# Side-chain preferences of an antibody Fv against an Agromyces PqqD family protein

The target was a PqqD family protein from Agromyces, possibly a single domain of it. The site combined helical surface with adjoining loops and a short stretch of strand, and the binder was an antibody Fv. No experiment informed this work: all structures and binding outcomes were computed predictions.

Target sequence: MRYALAADVGLEASGDAIYLAPLPDGPILALDGVAALIFTEATQGNREHLVDRVVAQVDGPVEEIAFHVDAFVHDLVARGLLVEEAA

Starting design: VH: QVQLVQSGAEVKKPGASVKVSCKASGYSFTNDKMNWMRQAPGQGLEWMGWISTLQGETKYADKFQGRVTFTLDTSISTAYMELSRLRSDDTAVYYCARSKSLTGILDYWGQGTLVTVSS VL: DVVMTQSPLSLPVTLGQPASISCRSSQSLLDKWGKTEWHWYLQKPGQSPQLLIYKVSNRESGVPDRFSGSGSGTDFTLKISRVEAEDVGVYYCMQVVRFPHTFGQGTKLEIK

Structure prediction before any mutation:
């Protein structure tokens, strides 16, 4: 189980930021810093270890990081930017 | 330079509500948390919770759950704390403080807002 | 809730002498990754609290090197090697490992 970019969402990386937009005319969401890290880890590995991969790369307490990772990914799914996959 | 400027002192009666603002400047108001603390006269600090500026997610200390609401107006880089059903033991100085990203490190604090609840 | 117990609560110190403030948590503050999220704040008279030491032992920018932090598990210490007049205020330890985040009761440092 992992997350994937939804089918009708454009992605562009520019500098240190990731830009997501529902195509063709949806609003652009810019992700930088920890938000870009969470998005990248969500799409490039299994869901079960997502929090562990983020904890390894950021400063902060595990309980707070886990809460934020879950909330952020849930928000991206609710916005239709990410979907869950069995891949 | 980073600044957090809070709204002025308030005097309230028991049962009322108060809304304290905290305006941020000198940094990007994104990917942070705004924390709220209070300090009763002559007492120590108490953490009330935080709101994430990324998406408005909130975490409240259980003691305040159901009475406190944190909100944001990102267009003016401002966080708000509203405390309802005030009682005399809510008399305190209320502080906002920023924590960077996913850390719990409170690196910048507002000047504090005295809220007095008197019958 | 994690209870943070500071000792002493009142600390009169002669200028130039060392000072030590202890903070003990009711639960271990080590997570499964070995991280320790324990911080110290100073509230000078009439001011808001300010960050002094983060993650046990790291001094915030602008904090003099006479301040040091140490500890692990449930026991943490803030030391001032030589107290100066500007060090007067109330010192708070804070844990952010578990919700709710909690502070110690404060230690009031005064020049005697």
């Amino acid at each position: 189980m992992r997350y994937a970019l939804a089918a009708d969402v454009g992605l562009e990386a520019s500098g240190d930021a990731i830009y997501l937009a529902p195509l063709p005319d949806g609003p652009i969401l810019a992700l930088d810093g920890v938000a870009a890290l969470i998005f990248t880890e969500a799409t490039q590995g299994n869901r079960e270890h997502l929090v562990d991969r983020v904890v390894a790369q950021v400063d902060g307490p595990v309980e707070e990081i886990a809460f934020h990772v879950d909330a952020f990914v849930h928000d991206l799914v609710a916005r239709g930017l990410l979907v869950e996959e069995a891949a | 330079q980073v600044q957090l400027v809070q709204s002025g002192a308030e005097v309230k009666k028991p049962g009322a509500s108060v809304k304290v603002s905290c305006k941020a400047s000198g940094y990007s108001f994104t990917n942070d948390k705004m924390n709220w603390m209070r300090q009763a006269p002559g007492q120590g600090l108490e953490w009330m919770g935080w709101i994430s500026t990324l998406q408005g997610e909130t975490k409240y200390a259980d003691k305040f759950q159901g009475r406190v609401t944190f909100t944001l107006d990102t267009s003016i880089s401002t966080a708000y704390m509203e405390l309802s059903r005030l009682r005399s033991d809510d008399t305190a100085v209320y502080y906002c403080a920023r924590s960077k990203s996913l850390t719990g490190i409170l690196d910048y604090w507002g000047q504090g807002t005295l809220v007095t609840v008197s019958s | 809730d994690v209870v943070m117990t500071q000792s002493p609560l009142s600390l009169p110190v002669t200028l130039g002498q060392p000072a030590s403030i202890s903070c003990r948590s009711s639960q271990s503050l080590l997570d499964k990754w070995g991280k320790t999220e324990w911080h110290w704040y100073l509230q000078k008279p009439g001011q808001s609290p300010q960050l002094l030491i983060y993650k046990v032992s790291n001094r915030e920018s602008g904090v003099p090197d006479r301040f040091s932090g140490s500890g692990s598990g449930t026991d943490f210490t803030l030391k001032i090697s030589r107290v100066e007049a500007e060090d007067v205020g109330v010192y708070y330890c804070m844990q952010v490992v578990r919700f709710p985040h909690t502070f110690g009761q404060g230690t009031k440092l005064e020049i005697k």

Numbering runs sequentially along each chain rather than by an antibody scheme. Binder residues are marked heavy or light, and all others belong to the target.

At the outset, the light chain covered the target loop from Val58 to Pro61 and the beginning of the following helix, including Glu63 and Glu64. The heavy chain lay along that helix from Glu64 to Asp75. Each step compared a variant with the current lead, the best design up to that point.

## The light chain at the Asp59 loop and Glu63

In the first step, the predicted affinity conferred by light E37Y exceeded that of the starting design. Light Glu37, in CDR-L1, had rested against Gly60 and Pro61 with its negative charge close to that of Asp59. Tyrosine kept those contacts, lay against Asp59, and formed hydrogen bonds to it and to the backbone of Gly60. Exchanging a repulsive charge for a hydrogen-bond donor probably explained the gain, and the change was carried forward.

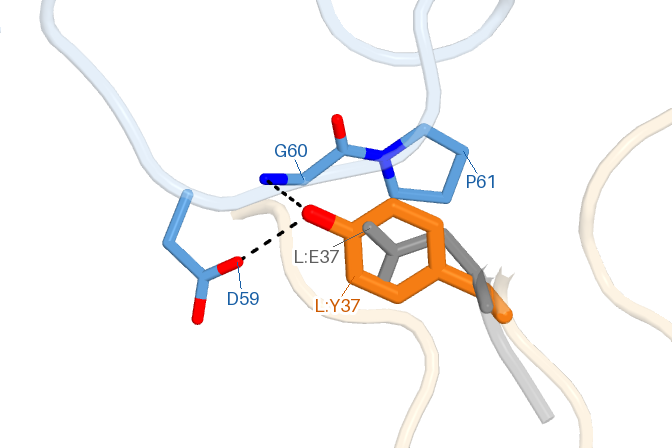
Light E37Y beside target Asp59, Gly60 and Pro61, with the old side chain in gray, the new one in orange and target residues in blue. Dashes in these pictures mark polar contacts in a single prediction; only those that persist from model to model count as bonds in the text.

Light F99Y, compared with the current lead, was predicted to reduce affinity sharply. In CDR-L3, light Phe99 had lain against Glu63 and Glu64 and made a backbone hydrogen bond to Glu63. The tyrosine variant could not be placed reliably on the target, so no contacts were available to explain why an added hydroxyl cost so much. Phenylalanine was retained.

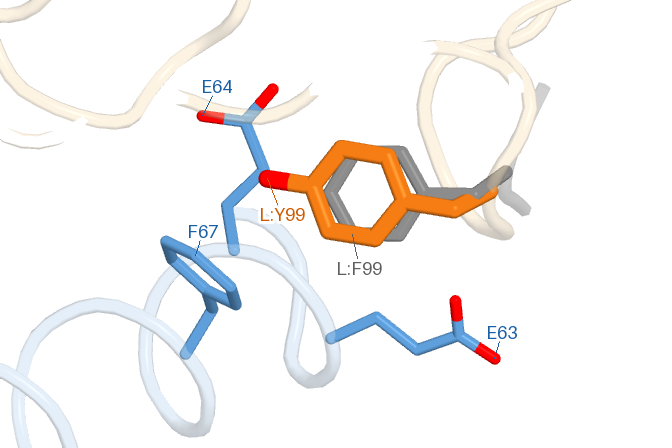
Light F99Y with target Glu63, Glu64 and Phe67.

## CDR-H2 at Phe72 and CDR-L1 at Gly60

With heavy Q55L + light W33N, the predictions indicated that binding would probably be greatly improved. In CDR-H2, heavy Gln55 had touched Phe72, and the leucine met both Phe72 and Asp75. In CDR-L1, light Trp33 had spread over Asp52, Val55 and Val62, whereas asparagine kept only Val62 and added a hydrogen bond to the Gly60 backbone.

Nearby, light Asp31 gained a hydrogen bond to the Val62 backbone, light Lys35 formed a salt bridge with Asp59, and light Phe99 reached Phe67. The losses included a salt bridge between light Lys32 and Asp52. Leucine may have suited the aromatic surface while the smaller asparagine let CDR-L1 settle against the target backbone, but their contributions could not be separated. Both changes entered the current lead.

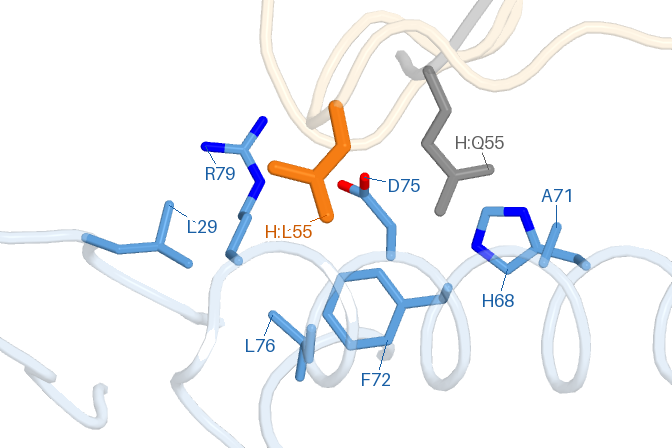
Heavy Q55L among target residues including Leu29, Phe72, Asp75 and Arg79.

The computed affinity conferred by heavy L54Q + heavy K59D fell far short of that of the current lead. Heavy Leu54 had contacted Phe72, whereas glutamine lay against Ala35 and hydrogen-bonded to the Ala30 backbone. At heavy position 59, also in CDR-H2, lysine and aspartate both touched Phe67. Heavy Trp50 lost its packing against Glu64, and light Phe99 parted from Phe67. Either removing a hydrophobic side chain or adding negative charge near an acidic helix could have been responsible, and neither change was kept.

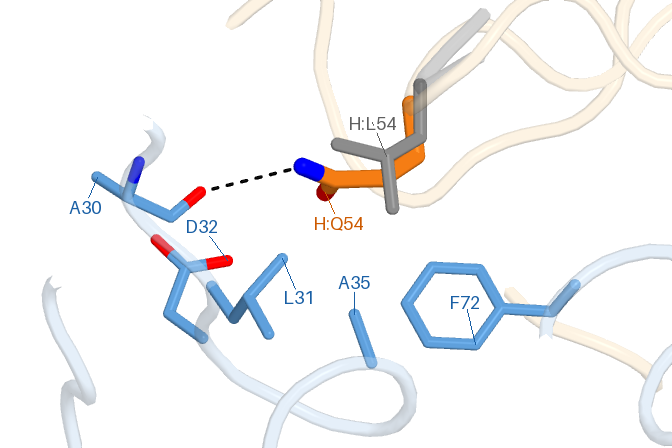
Heavy L54Q with target Ala30, Leu31, Asp32, Ala35 and Phe72.

Relative to the current lead, heavy T58N + light Y37W was predicted to lower affinity. Heavy position 58 only grazed Phe67 with either side chain. Light Trp37 covered Asp59, Gly60 and Pro61 but lacked the tyrosine's hydrogen bonds, and the bonds from light Asp31 and light Asn33 to the target backbone also disappeared. This suggested that the larger ring disturbed the polar network of CDR-L1, although that change was not tested alone. The pair was set aside.

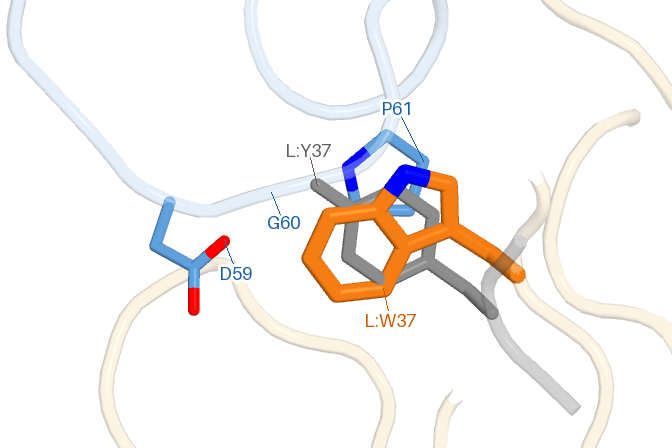
Light Y37W against target Asp59, Gly60 and Pro61.

Binding was expected to be much improved by heavy S52Y. The small serine in CDR-H2 had scarcely reached His68, while tyrosine packed against both His68 and Phe72. Around it, heavy Lys33 gained a hydrogen bond to His68, heavy Leu55 gained a backbone hydrogen bond to Arg79, and heavy Glu57 came against Asp75. The ring probably filled unused space beside the helix and helped to seat its neighbours. This variant became the current lead.

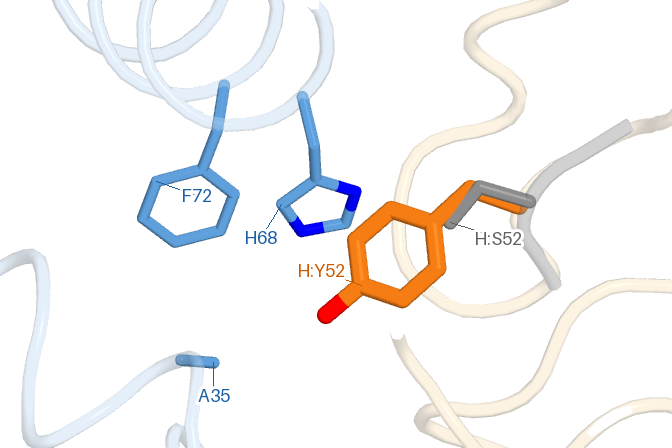
Heavy S52Y with target Ala35, His68 and Phe72.

## The light-chain margin near Val62 and Glu64

The modelled affinity conferred by light K32S + light W38L roughly equalled that of the current lead. Light Lys32 had leaned on Val62, which the shorter serine hardly reached. Light position 38, also in CDR-L1, made no lasting contact with the target as either tryptophan or leucine. Little changed at the interface, and the pair was not adopted.

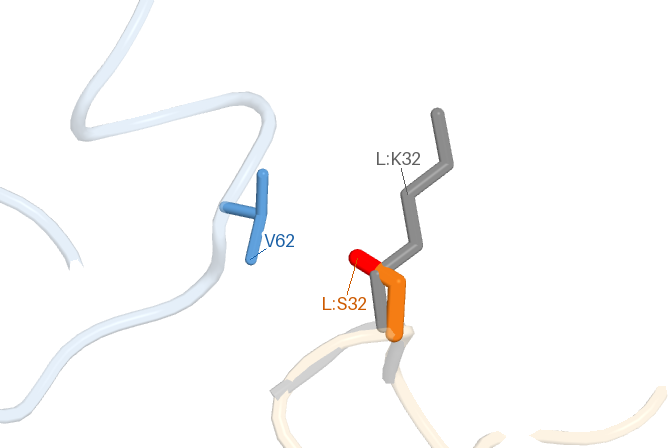
Light K32S, from the paired change, beside target Val62.

Light K32S alone was predicted to preserve the affinity of the current lead. The contact with Val62 again faded, while heavy Leu54 came against Phe72 elsewhere. The lysine's packing therefore appeared dispensable, but removing it offered no advantage and the current lead stood.

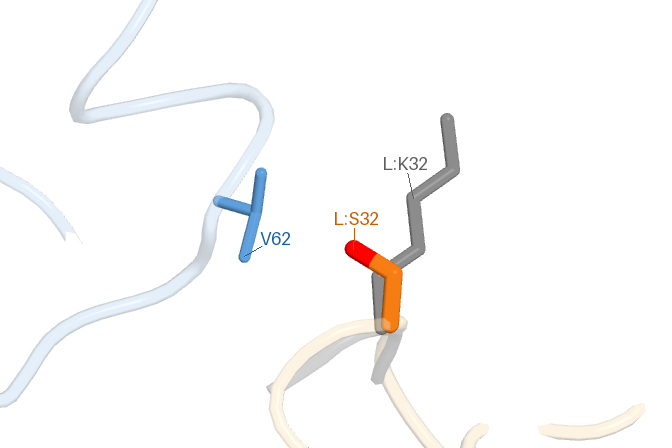
Light K32S as a single change beside target Val62.

If light V97H + light H101L were made, the models suggested, binding would be essentially untouched. Light position 97 in CDR-L3 stayed at the fringe of Pro61 and Glu63. Light His101 had hydrogen-bonded to Glu64, and leucine made no persistent contact in its place. Heavy Tyr52 also lost Phe72, while heavy Leu55 gained Leu76 and light Asp31 gained Pro61. Either the histidine's bond mattered little or the new contacts offset it. Neither change was retained.

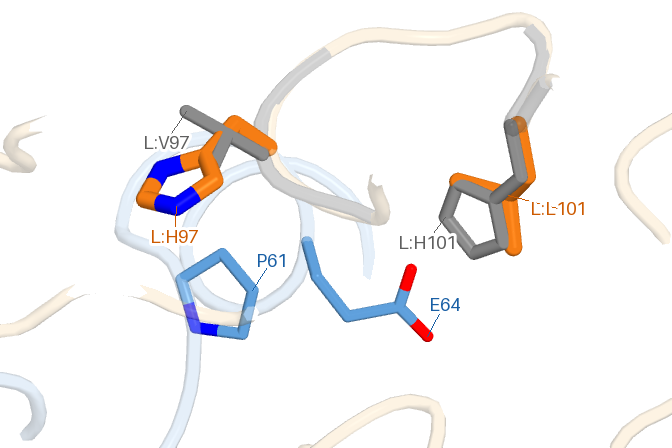
Light V97H + light H101L with target Pro61 and Glu64.

The predicted affinity with light W38L alone was about level with that of the current lead. Neither side chain engaged the target steadily, which fitted the result of the earlier pairing, and tryptophan stayed.

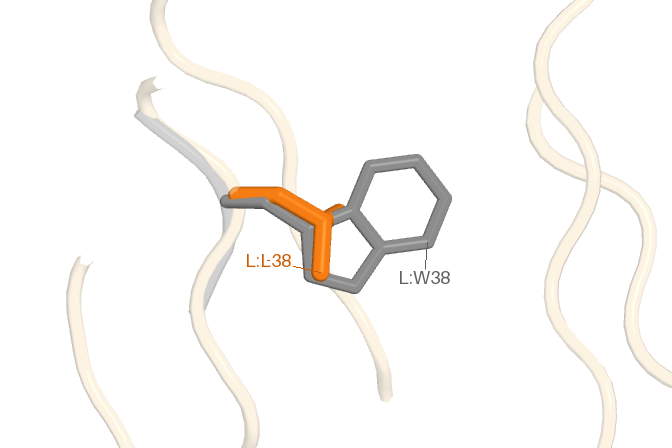
Light W38L, with no target residue near enough to be drawn.

## CDR-H3, CDR-L3 and CDR-H2 around Val34 and Glu64

Heavy T58M + heavy L102R, compared with the current lead, was predicted to reduce affinity. Methionine, like threonine, merely brushed Phe67. In CDR-H3, heavy Leu102 had nestled among Val34, Val58, Ile65 and His68, and arginine kept only Val34. The hydrogen bonds from heavy Trp50 to Glu64 and from heavy Leu55 to Arg79 were also lost, despite some new packing on Glu64 and Phe72. A charged side chain was plausibly a poor match for this largely nonpolar patch, though the paired change left that unproven. Both changes were dropped.

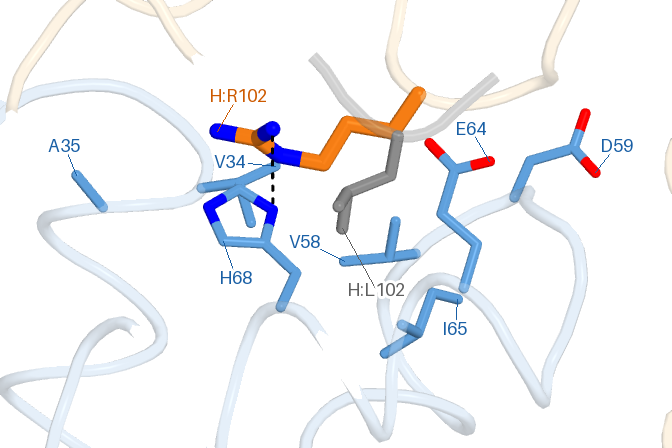
Heavy L102R among target residues including Val34, Val58, Ile65 and His68.

With light R98T + light F99Y, modelled binding was left much as it was. Light Arg98 had hardly touched Glu63, whereas threonine hydrogen-bonded to it. Light Tyr99 kept the ring's contacts with Glu63, Glu64 and Phe67 but lost the backbone hydrogen bond to Glu63, and heavy Trp50 disengaged from Glu64. The tyrosine that had fared so badly earlier was thus tolerated here, perhaps owing to the threonine or to the changes adopted in between. The pair was not carried forward.

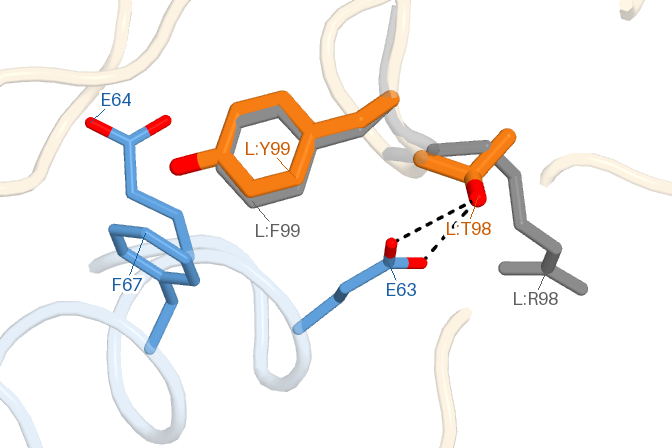
Light R98T + light F99Y with target Glu63, Glu64 and Phe67.

The computed affinity conferred by heavy L102M approximately matched that of the current lead. Methionine held on to Val58, Ile65 and His68 but gave up Val34, while heavy Thr103 came against Asp59. Together with the arginine variant, this suggested that nonpolar character mattered more here than exact shape. Leucine remained in place.

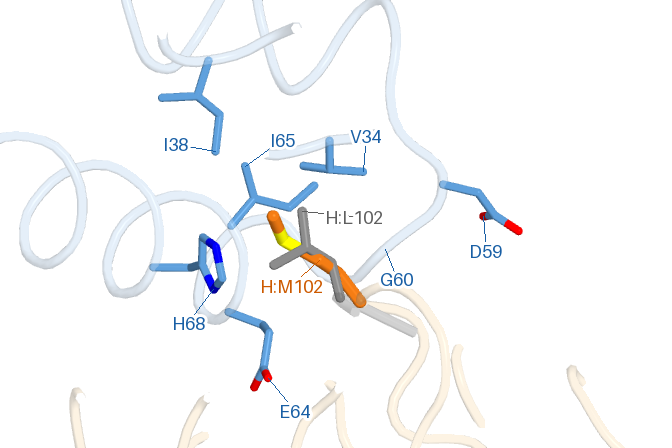
Heavy L102M among target residues including Val34, Asp59, Ile65 and His68.

Light V97I was predicted to preserve affinity relative to the current lead. Isoleucine, like valine and the earlier histidine, only skimmed Pro61 and Glu63, so its extra carbon apparently found nothing to engage. The change was not kept.

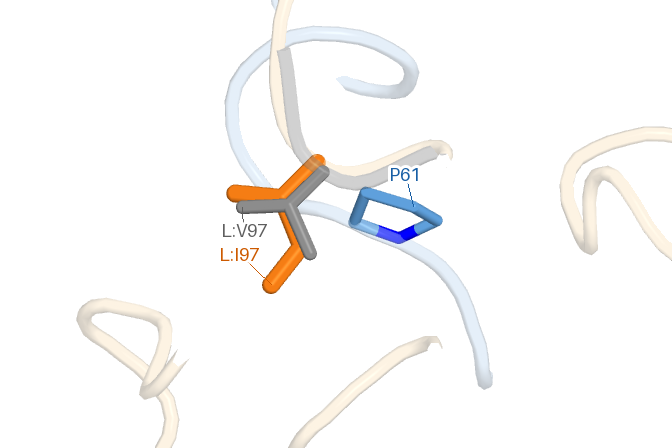
Light V97I near target Pro61.

Were heavy S101K made, binding would probably be unaffected, according to the predictions. The longer lysine turned a glancing contact between this CDR-H3 position and Val34 into real packing. That contact seemed to add little, and serine was retained.

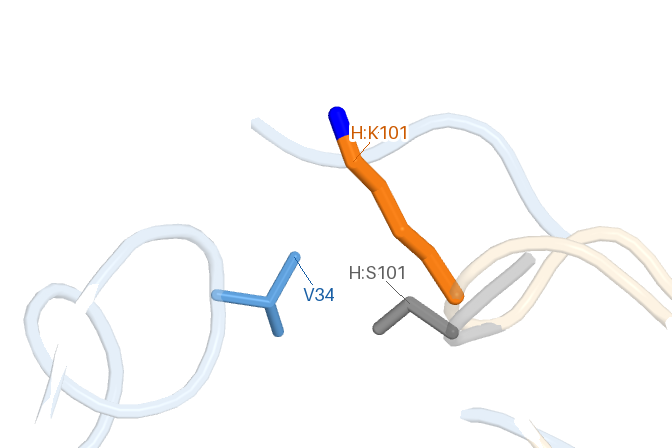
Heavy S101K beside target Val34.

The affinity expected from heavy W50Y was about equal to that of the current lead. Heavy Trp50, in CDR-H2, had hydrogen-bonded to Glu64 and lain against both Glu64 and Phe67. Tyrosine kept the interactions with Glu64 but lost Phe67. Elsewhere, heavy Leu102 exchanged Val34 for Glu64, heavy Thr103 met Asp59, and heavy Tyr52 left Phe72. Either aromatic donor appeared adequate, and the current lead was unchanged.

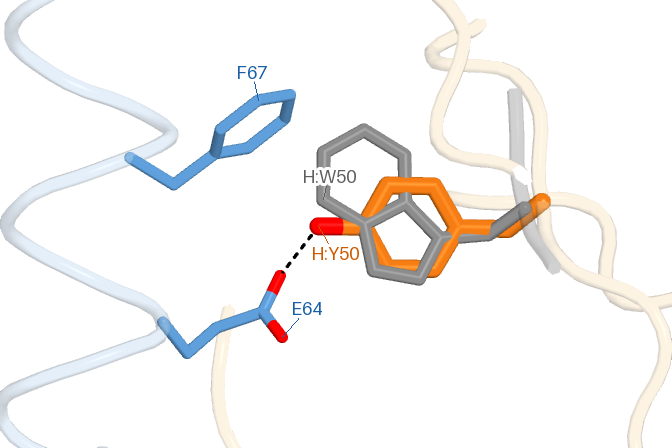
Heavy W50Y with target Glu64 and Phe67.

## The interface as a whole

The best design of the series carried heavy S52Y + heavy Q55L + light W33N + light E37Y. Its interface was modelled with confidence, and it was predicted to bind far better than the starting design.

Final design: VH: QVQLVQSGAEVKKPGASVKVSCKASGYSFTNDKMNWMRQAPGQGLEWMGWIYTLLGETKYADKFQGRVTFTLDTSISTAYMELSRLRSDDTAVYYCARSKSLTGILDYWGQGTLVTVSS VL: DVVMTQSPLSLPVTLGQPASISCRSSQSLLDKNGKTYWHWYLQKPGQSPQLLIYKVSNRESGVPDRFSGSGSGTDFTLKISRVEAEDVGVYYCMQVVRFPHTFGQGTKLEIK

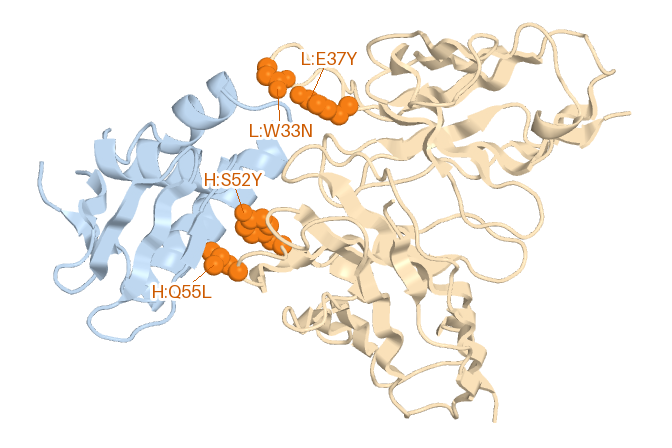
The whole final complex, with the target in pale blue, the binder in pale orange and the side chains that differ from the start as orange spheres.

At the target's Asp59 loop, the predictions favored hydrogen-bond donors and complementary charge. Tyrosine at light 37 bonded to Asp59 and the Gly60 backbone, supported by lysines at light 35 and light 55. Along the helix they favored aromatic and aliphatic packing, most clearly tyrosine at heavy 52 against His68 and Phe72. Leucine at heavy 55 and the small, polar asparagine at light 33 were favored as a pair.

Between these regions, leucine or methionine served at heavy 102, and tryptophan or tyrosine at heavy 50, which engaged Glu64 alongside heavy Lys33. Phenylalanine was the safer ring at light 99. The changes tried at light 32, 38 and 97 and at heavy 101 made little predicted difference.

The predictions disfavored an acidic side chain at light 37, next to Asp59. With less certainty, because the evidence came from paired changes, they also argued against tryptophan at that position, arginine at heavy 102, and a polar residue at heavy 54 combined with an acid at heavy 59.